# Designing a nanobody against ferrous iron transport protein A

The nanobody covered a helix of ferrous iron transport protein A, from Spirochaetota, along with neighbouring loops and strands. This surface mixed charged side chains with exposed leucine, valine and proline. All structures and outcomes here were computed, and none was measured in an assay.

Target sequence: MSLEALEKGKRAVVARIEGGLYAREKLLELGVVPGVPVRKLQGGRNGTVLVEVLGSQVMIGHGLAAKVMLG

Starting nanobody: QVQLQESGGGLVQAGGSLRLSCAASGTISNIIFMGWYRQAPGKERELVAGITSSGKKLYADSVKSRFTISRDNAKNTVYLQMNSLKPEDTAVYYCAALKRGGSGDIYWGQGTQVTVSS

In silico complex, binder last:
């Protein structure tokens, strides 16, 4: 299951980040790394997602959210 | 390939300090993230602290202000300074690295035990 597909209000732990160099480096800079809990605050399949991660709220584009695999 | 060697674990009384080290060797030029995870018995492995290739430092909320990650590029080594330790910090601590390319899987060290007595 990806962060894109996670239900609003639900929490999960990042299992891995798919995709290439840009996706991995961008997500790491936002605090989205394997083993980190995330909670989806807002966002749908076609829009940006708002997540809580490491005590901050961050906006993640739809394409990047689809590359975040949850455990 | 990347080899990660942890050291510095042990037994310490609550309120005390420990410093963990993780030396990276092998094919290390494309590492974009190094950090520390921990796993207590019966719990999932969780990120404790990490440092990106750009130098950004990341911390779990539970350790923020008590733990400090740092990197010595000359030695290809990351350190975790753990202060004001609590019994809840008891776990096996694993060094981890993520490479720029490949599957996106993490390279893991063998783990070092940290035990904080009350």
């Amino acid at each position: 299951m990806s962060l894109e597909a996670l239900e609003k209000g639900k929490r999960a732990v990042v299992a891995r980040i798919e995709g290439g160099l840009y996706a991995r480096e961008k997500l790491l800079e936002l605090g989205v790394v394997p083993g980190v809990p995330v909670r989806k605050l807002q966002g749908g399949r076609n829009g940006t997602v708002l997540v809580e991660v490491l005590g901050s709220q961050v906006m993640i584009g739809h394409g990047l959210a689809a590359k975040v695999m949850l455990g | 390939q990347v080899q990660l060697q942890e050291s510095g674990g042990g037994l310490v009384q609550a309120g005390g300090s420990l410093r963990l080290s993780c030396a990276a060797s092998g094919t290390i030029s494309n590492i974009i993230f190094m950090g520390w995870y921990r796993q207590a018995p019966g719990k999932e492995r969780e990120l404790v602290a990490g440092i990106t290739s750009s130098g950004k430092k990341l911390y779990a909320d539970s350790v923020k202000s008590r733990f400090t990650i740092s990197r010595d590029n000359a030695k290809n080594t990351v350190y975790l300074q753990m202060n004001s330790l609590k019994p809840e910090d008891t776990a096996v601590y694993y060094c981890a690295a993520l490479k720029r390319g490949g599957s996106g899987d993490i390279y893991w060290g063998q783990g070092t035990q940290v035990t904080v007595s009350s």

Numbering is sequential along each chain, and residues belong to the binder unless assigned to the target. Each mutant was built on, and compared with, the best design so far.

## CDR3 and the target helix

The CDR3 mutations Leu98Ala and Ser103Arg made the modelled interface deteriorate sharply. Leu98 had rested on target Leu28, and the Ser103 backbone had hydrogen-bonded to target Arg24. The mutant could not be placed reliably, so lost hydrophobic bulk and repulsion between arginines remained only possible explanations.

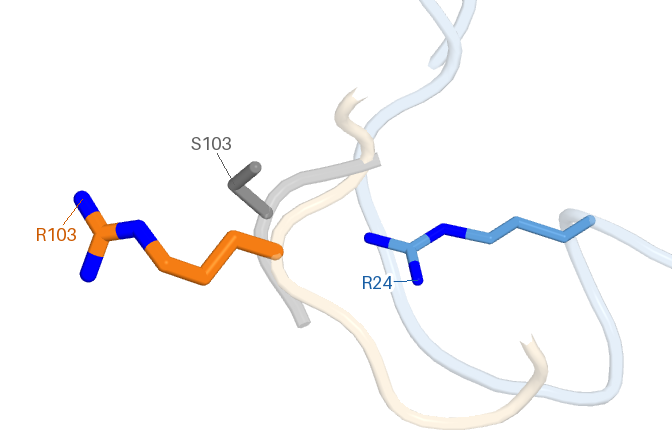
Ser103Arg near target Arg24, with the mutant laid onto the earlier pose, the old side chain gray, the new one orange and the target residue blue. Only one of the repeated predictions is pictured each time, with dashes for its possible hydrogen bonds; the description keeps to bonds found in a majority of the models.

With Leu98Ile and Gly101Ser, predicted affinity was higher. Residue 98 moved from target Leu28 to target Pro34, whose nonpolar ring may suit branched isoleucine. Ser101 only grazed target Arg24, giving up glycine's backbone hydrogen bond, while Thr52 in CDR2 gained packing against target Glu29. Both mutations were kept.

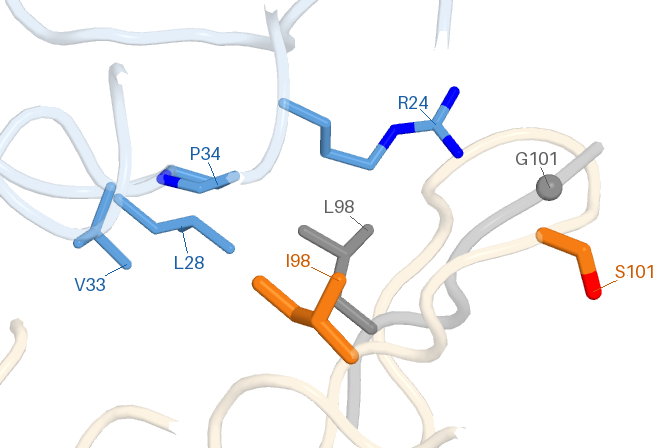
Leu98Ile and Gly101Ser with target Arg24, Leu28, Val33 and Pro34.

## CDR1, CDR2 and the acidic side of the helix

Phe33Leu in CDR1 and Ser54Arg in CDR2 gave a mutant predicted to bind more weakly. The smaller Leu33 kept target Val33 but no longer reached target Leu28. Despite its complementary charge, Arg54 merely lay against target Glu29, where serine had made a hydrogen bond. Either loss could have mattered.

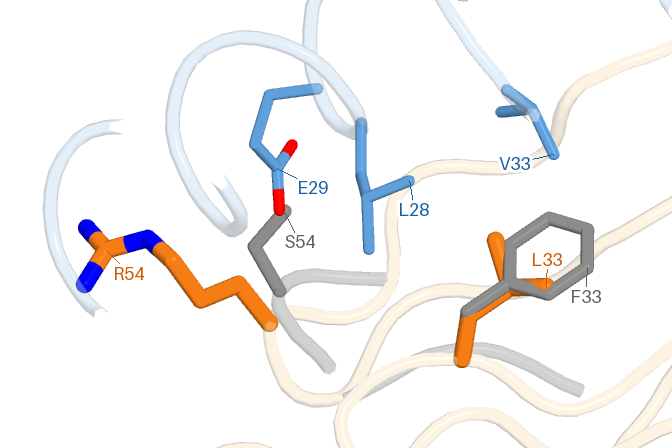
Phe33Leu and Ser54Arg with target Leu28, Glu29 and Val33.

Ile32Ser with Phe33Ile was far less likely to bind, by the model. Ile32 had fitted against target Arg24, Glu25 and Leu28, and Phe33 against target Leu28 and Val33. No dependable pose emerged, but shrinking both CDR1 residues plausibly removed the hydrophobic cover over that leucine.

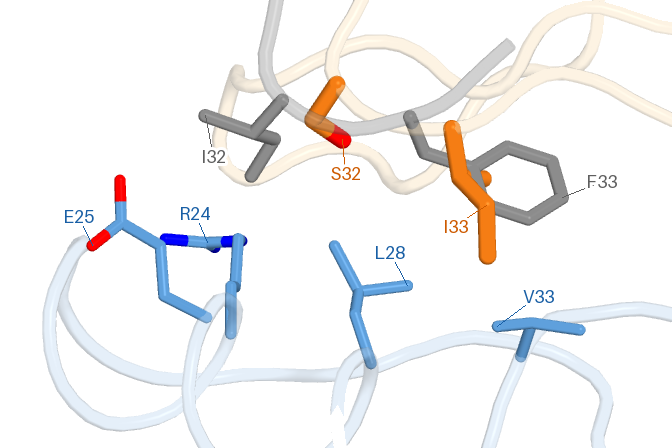
Ile32Ser and Phe33Ile with target Arg24, Glu25, Leu28 and Val33.

Ser54Tyr and Gly102Tyr together were predicted to be very harmful. Each traded a hydrogen bond for packing: Tyr54 leaned on target Glu29, and residue 102 in CDR3 left target Arg24 for target Leu21. Thr52 also lost its hold on target Glu29, and Ile32 on target Glu25, suggesting that the rings crowded the loops.

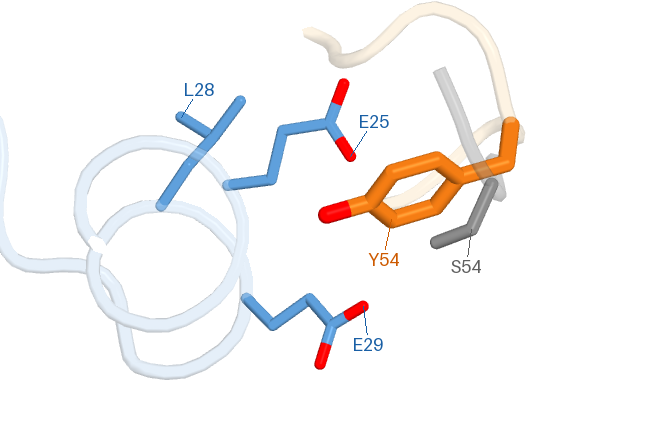
Ser54Tyr with target Glu25, Leu28 and Glu29.

Ser53Tyr and Ser101Glu left predicted affinity about the same. Residue 53 in CDR2 still only brushed target Glu29, now also skimming target Glu25, and Glu101 formed no salt bridge with nearby target Arg24. Both seemed peripheral in this pose, and neither mutation was kept.

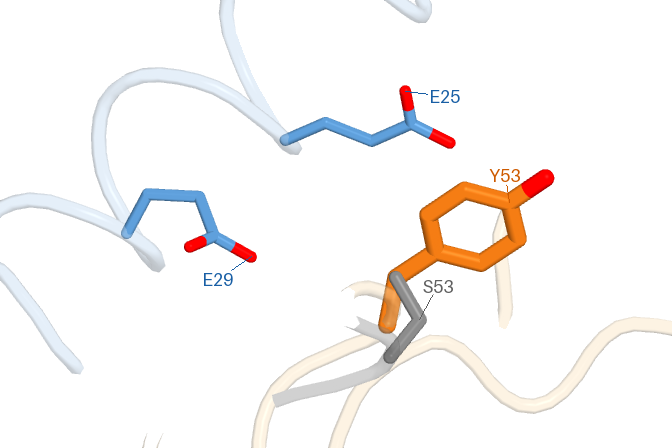
Ser53Tyr with target Glu25 and Glu29.

Lys56Tyr and Ser101Gln lowered predicted affinity. In CDR2, Tyr56 preserved lysine's packing on target Glu29 and the hydrogen bond to its backbone, while Gln101 stayed marginal to target Arg24. Thr52 came away from target Glu29, which may have outweighed a new bond from the Lys99 backbone to target Arg24. The lost positive charge may also have counted.

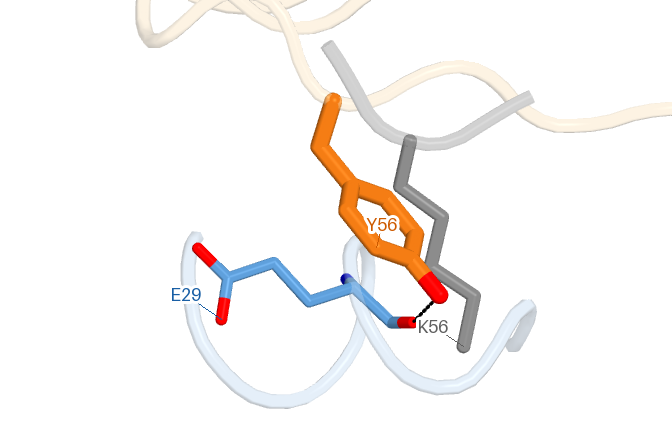
Lys56Tyr beside target Glu29.

## Around target Arg24

Arg100Gln and Ser103Tyr, both in CDR3, were predicted to be harmless but were not kept. Gln100 lost the salt bridge to target Glu25 while retaining packing on target Leu21 and a backbone bond to target Arg24. Residue 103 shifted its faint contact from that arginine to target Arg16. A new hydrogen bond from Ser53 to target Glu25 perhaps compensated, although Thr52 and Lys56 also lost theirs to target Glu29.

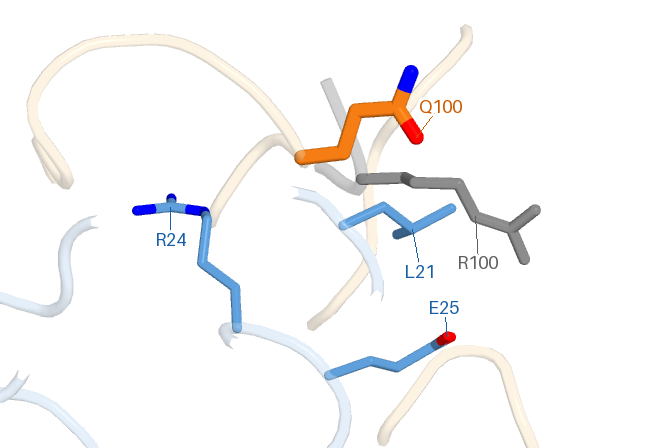
Arg100Gln with target Leu21, Arg24 and Glu25.

With Lys99Leu and Gly104Ser in CDR3, the modelled interface improved. A backbone hydrogen bond to target Arg24 appeared at Leu99 as the one from Gly102 disappeared. Ser104 lightly touched target Arg16 and Ile17 as well as Arg24, and Ile32 gained target Leu21. Removing a positive charge near an arginine may have helped. Both mutations were carried forward.

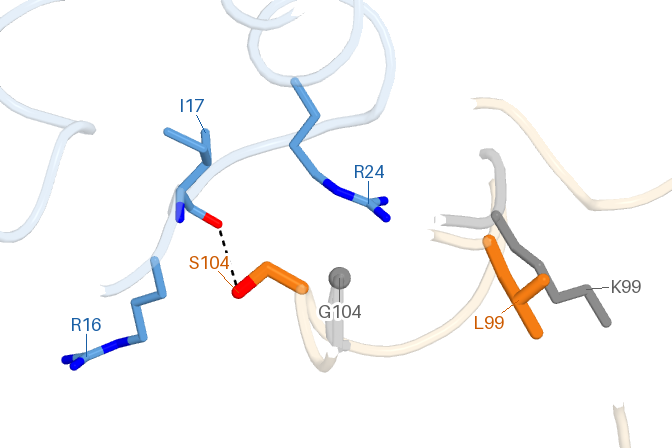
Gly104Ser and Lys99Leu with target Arg16, Ile17 and Arg24.

## The helix face from target Leu21 to Glu29

The Ile32Lys and Gly102Asp mutant was predicted to bind much more weakly. Isoleucine had spanned target Leu21, Glu25 and Leu28, whereas lysine held only the last. Asp102 gained a backbone bond to target Arg24, but Leu99 and Arg100 lost theirs. A salt bridge from Arg100 to target Glu25 apparently could not offset these losses.

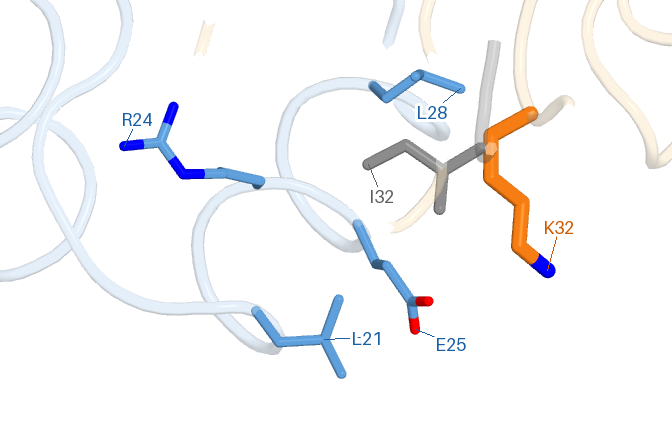
Ile32Lys with target Leu21, Arg24, Glu25 and Leu28.

Lys56Asp with Ser104Asp made predicted affinity far lower. Where lysine had packed on target Glu29 and bonded to its backbone, Asp56 brought a like charge, and Thr52 lost its contacts there too. Asp104 kept only a faint contact with target Arg24. Repulsion between carboxylates was the likeliest cause.

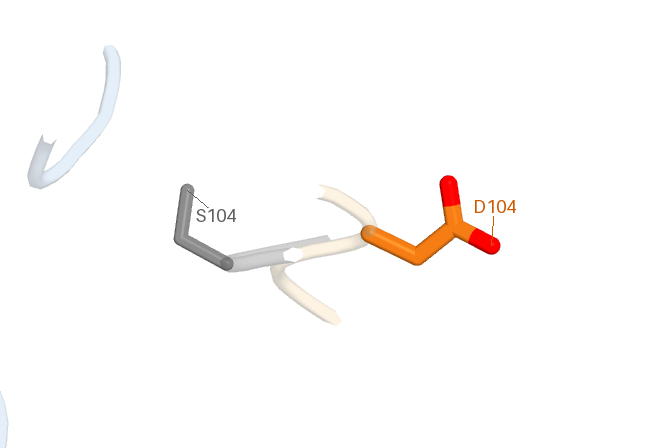
Ser104Asp, with the old binder laid onto the new pose and no target residue close enough to draw.

Ser53Asp and Lys56Leu caused the modelled interface to deteriorate badly. Ser53 had just reached target Glu25, but Asp53 put a negative charge near both target Glu25 and Glu29. Leu56 packed on the latter without lysine's hydrogen bond, and Thr52 again disengaged. Repulsion and lost bonding probably acted together.

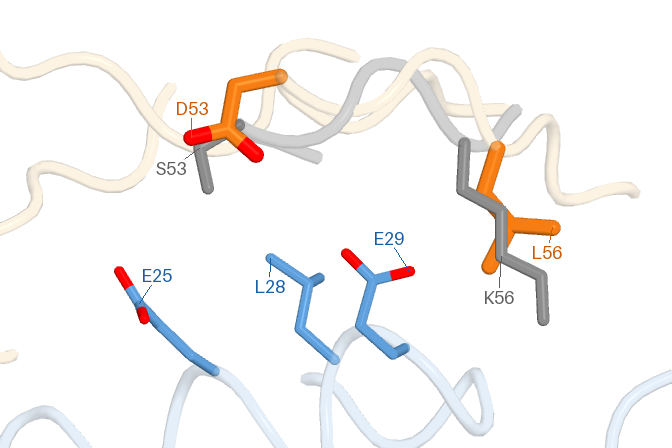
Lys56Leu and Ser53Asp with target Glu25, Leu28 and Glu29.

Ile32Tyr plus Ser101Tyr was much less likely to bind, by the model. Tyr32 kept target Leu28 but exchanged target Leu21 and Glu25 for Arg24, while the previously marginal residue 101 settled on target Leu21. Hydrogen bonds from Thr52 to target Glu29 and from Ser103 to target Arg24 vanished, suggesting a poor fit for the larger side chains.

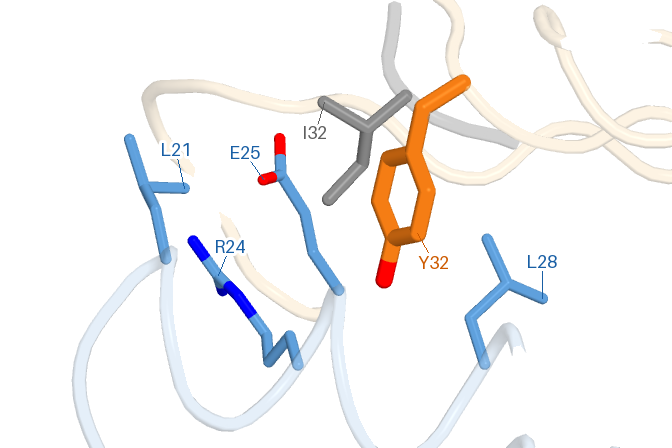
Ile32Tyr with target Leu21, Arg24, Glu25 and Leu28.

Ser54Tyr with Lys56Asn was predicted to be harmful. Tyr54 again replaced a hydrogen bond to target Glu29 with packing. Asn56 still packed on that glutamate and bonded to it, though no longer through the target's backbone. The result fitted a preference for a small hydrogen-bond donor at 54, without isolating it.

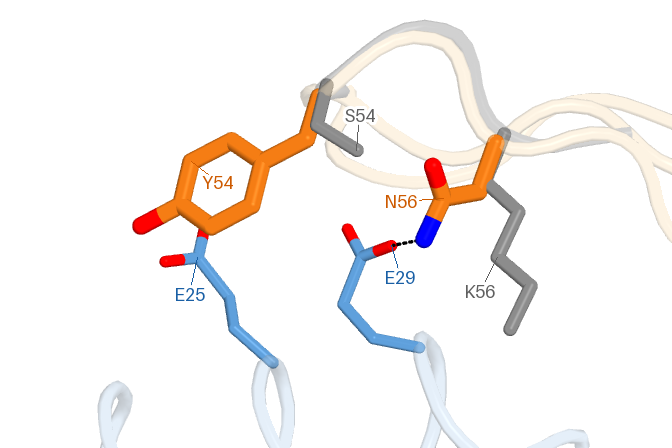
Lys56Asn and Ser54Tyr with target Glu25 and Glu29.

## The flanking strands and loops

Ser29Phe and Ser104Asp left the modelled interface about as good as before and were not kept. Binder residue 29, in CDR1, made no lasting contact in either form. Asp104 lost serine's light touch on target Arg16 and Ile17, and Leu47 in the framework gained target Val33. Tolerance of Asp104 here pointed to Lys56Asp as the damaging member of the earlier pair.

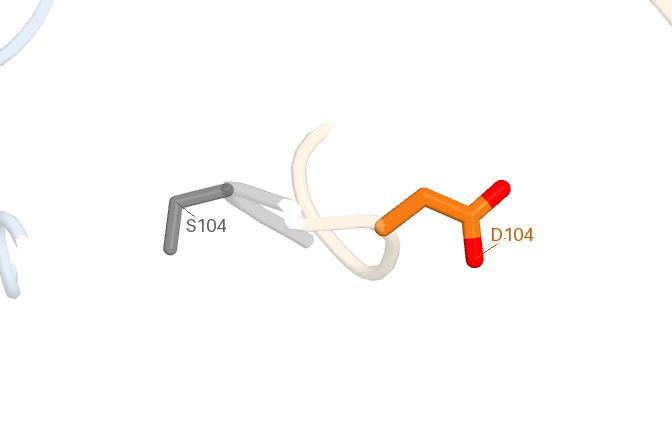
Ser104Asp, with the earlier binder superposed on the new pose and no target residue within drawing range.

Ser104Thr and Ile106Leu, both in CDR3, gave a mutant predicted to bind more tightly. Thr104 hydrogen-bonded to the backbone of target Ile17 and packed against target Ile17 and Arg24, its extra methyl perhaps seating the hydroxyl. Leu106 stayed on target Pro34. Ile98 took over target Leu28 from Phe33, while Leu99 and Ser103 lost backbone bonds to target Arg24. Both mutations were retained.

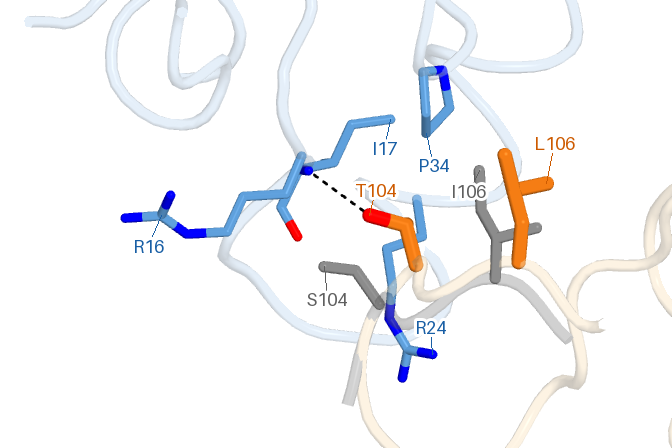
Ser104Thr and Ile106Leu with target Arg16, Ile17, Arg24 and Pro34.

After Leu58Tyr and Tyr59Val in CDR2, predicted affinity was much lower. Residue 58 left target Gly31 for target Leu54, which residue 59 no longer brushed. The pose shifted, separating Ile32 from target Leu21 and Glu25, and Leu47 from target Leu54. Tyrosine may have been too large for leucine's place against the glycine.

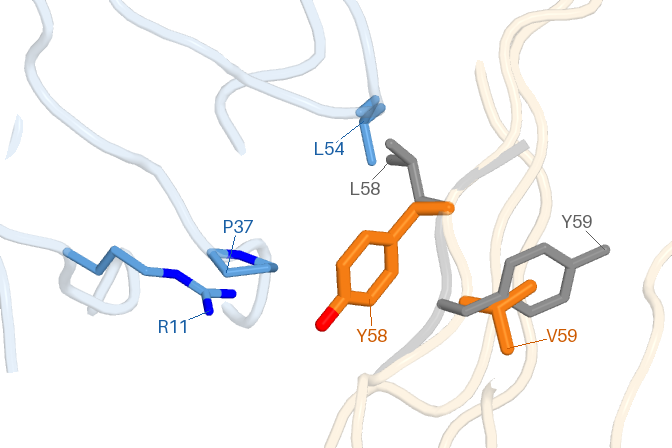
Leu58Tyr and Tyr59Val with target Arg11, Pro37 and Leu54, the old binder laid onto the new pose.

Tyr59Arg and Ser101Asp made binding less likely, by the model. Arg59 skimmed target Leu54 as tyrosine had, and Asp101 lost a faint contact with target Arg24. These small changes explained little. The cost may have been indirect, since Ile32 lost target Leu21 and Glu25 and Ile98 lost target Pro34, although other contacts formed.

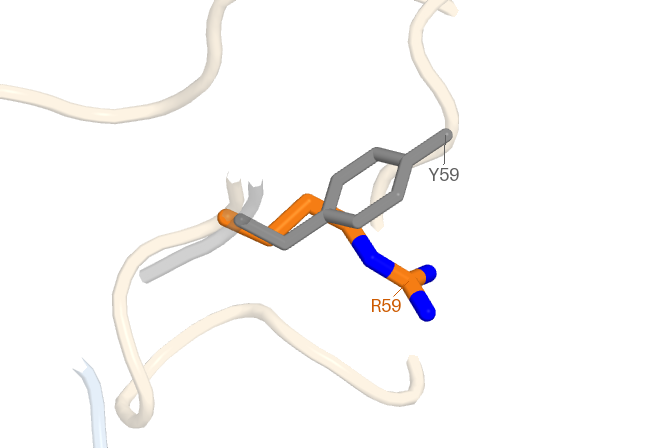
Tyr59Arg, with no target residue near enough to draw.

## Between the helix and target Pro34

Ser54Arg with Ile98Lys was predicted to be severely harmful. Arg54 again packed on target Glu29 without serine's hydrogen bond. Ile98 had bridged target Leu28 and Pro34, whereas Lys98 placed a positive charge near target Arg24. Thr104 also lost its bond to target Ile17, possibly because repulsion disturbed CDR3.

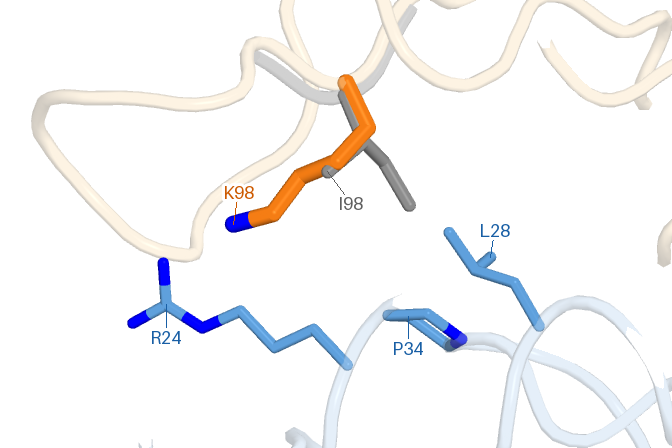
Ile98Lys with target Arg24, Leu28 and Pro34.

## The whole interface

The best design overall came from the Ser104Thr and Ile106Leu mutant. Relative to the start, it carried Leu98Ile, Lys99Leu, Gly101Ser, Gly104Thr and Ile106Leu, all in CDR3. Its interface was modelled with confidence, and its predicted affinity was far higher.

Final nanobody: QVQLQESGGGLVQAGGSLRLSCAASGTISNIIFMGWYRQAPGKERELVAGITSSGKKLYADSVKSRFTISRDNAKNTVYLQMNSLKPEDTAVYYCAAILRSGSTDLYWGQGTQVTVSS

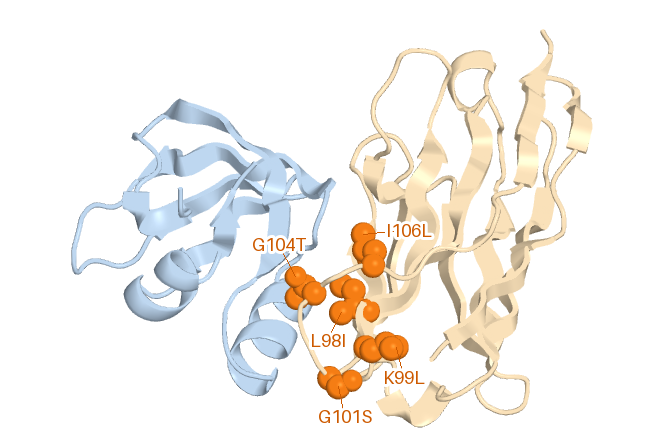
The final complex, with the target pale blue, the binder pale orange and side chains that differ from the start as orange spheres.

Because mutations came in pairs, preferences at single positions remained inferences. The predictions favored a hydrophobic centre: Ile32 across target Leu21, Glu25 and Leu28, Phe33 on target Val33, Ile98 between target Leu28 and Pro34, and Leu106 on that proline. Beside them, Leu58 covered target Gly31, Leu47 met target Val36 and Leu54, and Tyr37 bonded to the backbone of target Pro34.

At target Glu25 and Glu29, they favored hydrogen-bond donors: the small hydroxyl side chains of Thr52, Ser53 and Ser54, together with Lys56. Near target Arg24, they favored uncharged residues at 98 and 99, a backbone bond from residue 100, and a threonine at 104 that also reached target Ile17.

The changes to avoid, by the model, were acids at 53 or 56, bulky residues at 54, tyrosine at 58, alanine or lysine at 98, and the tested replacements of Ile32 and Phe33. Opposite charge alone was no guide, since arginine at 54 and acids near target Arg24 formed no salt bridges. The predictions favored modest, close-fitting changes in CDR3 that left the CDR1 and CDR2 side chains in place.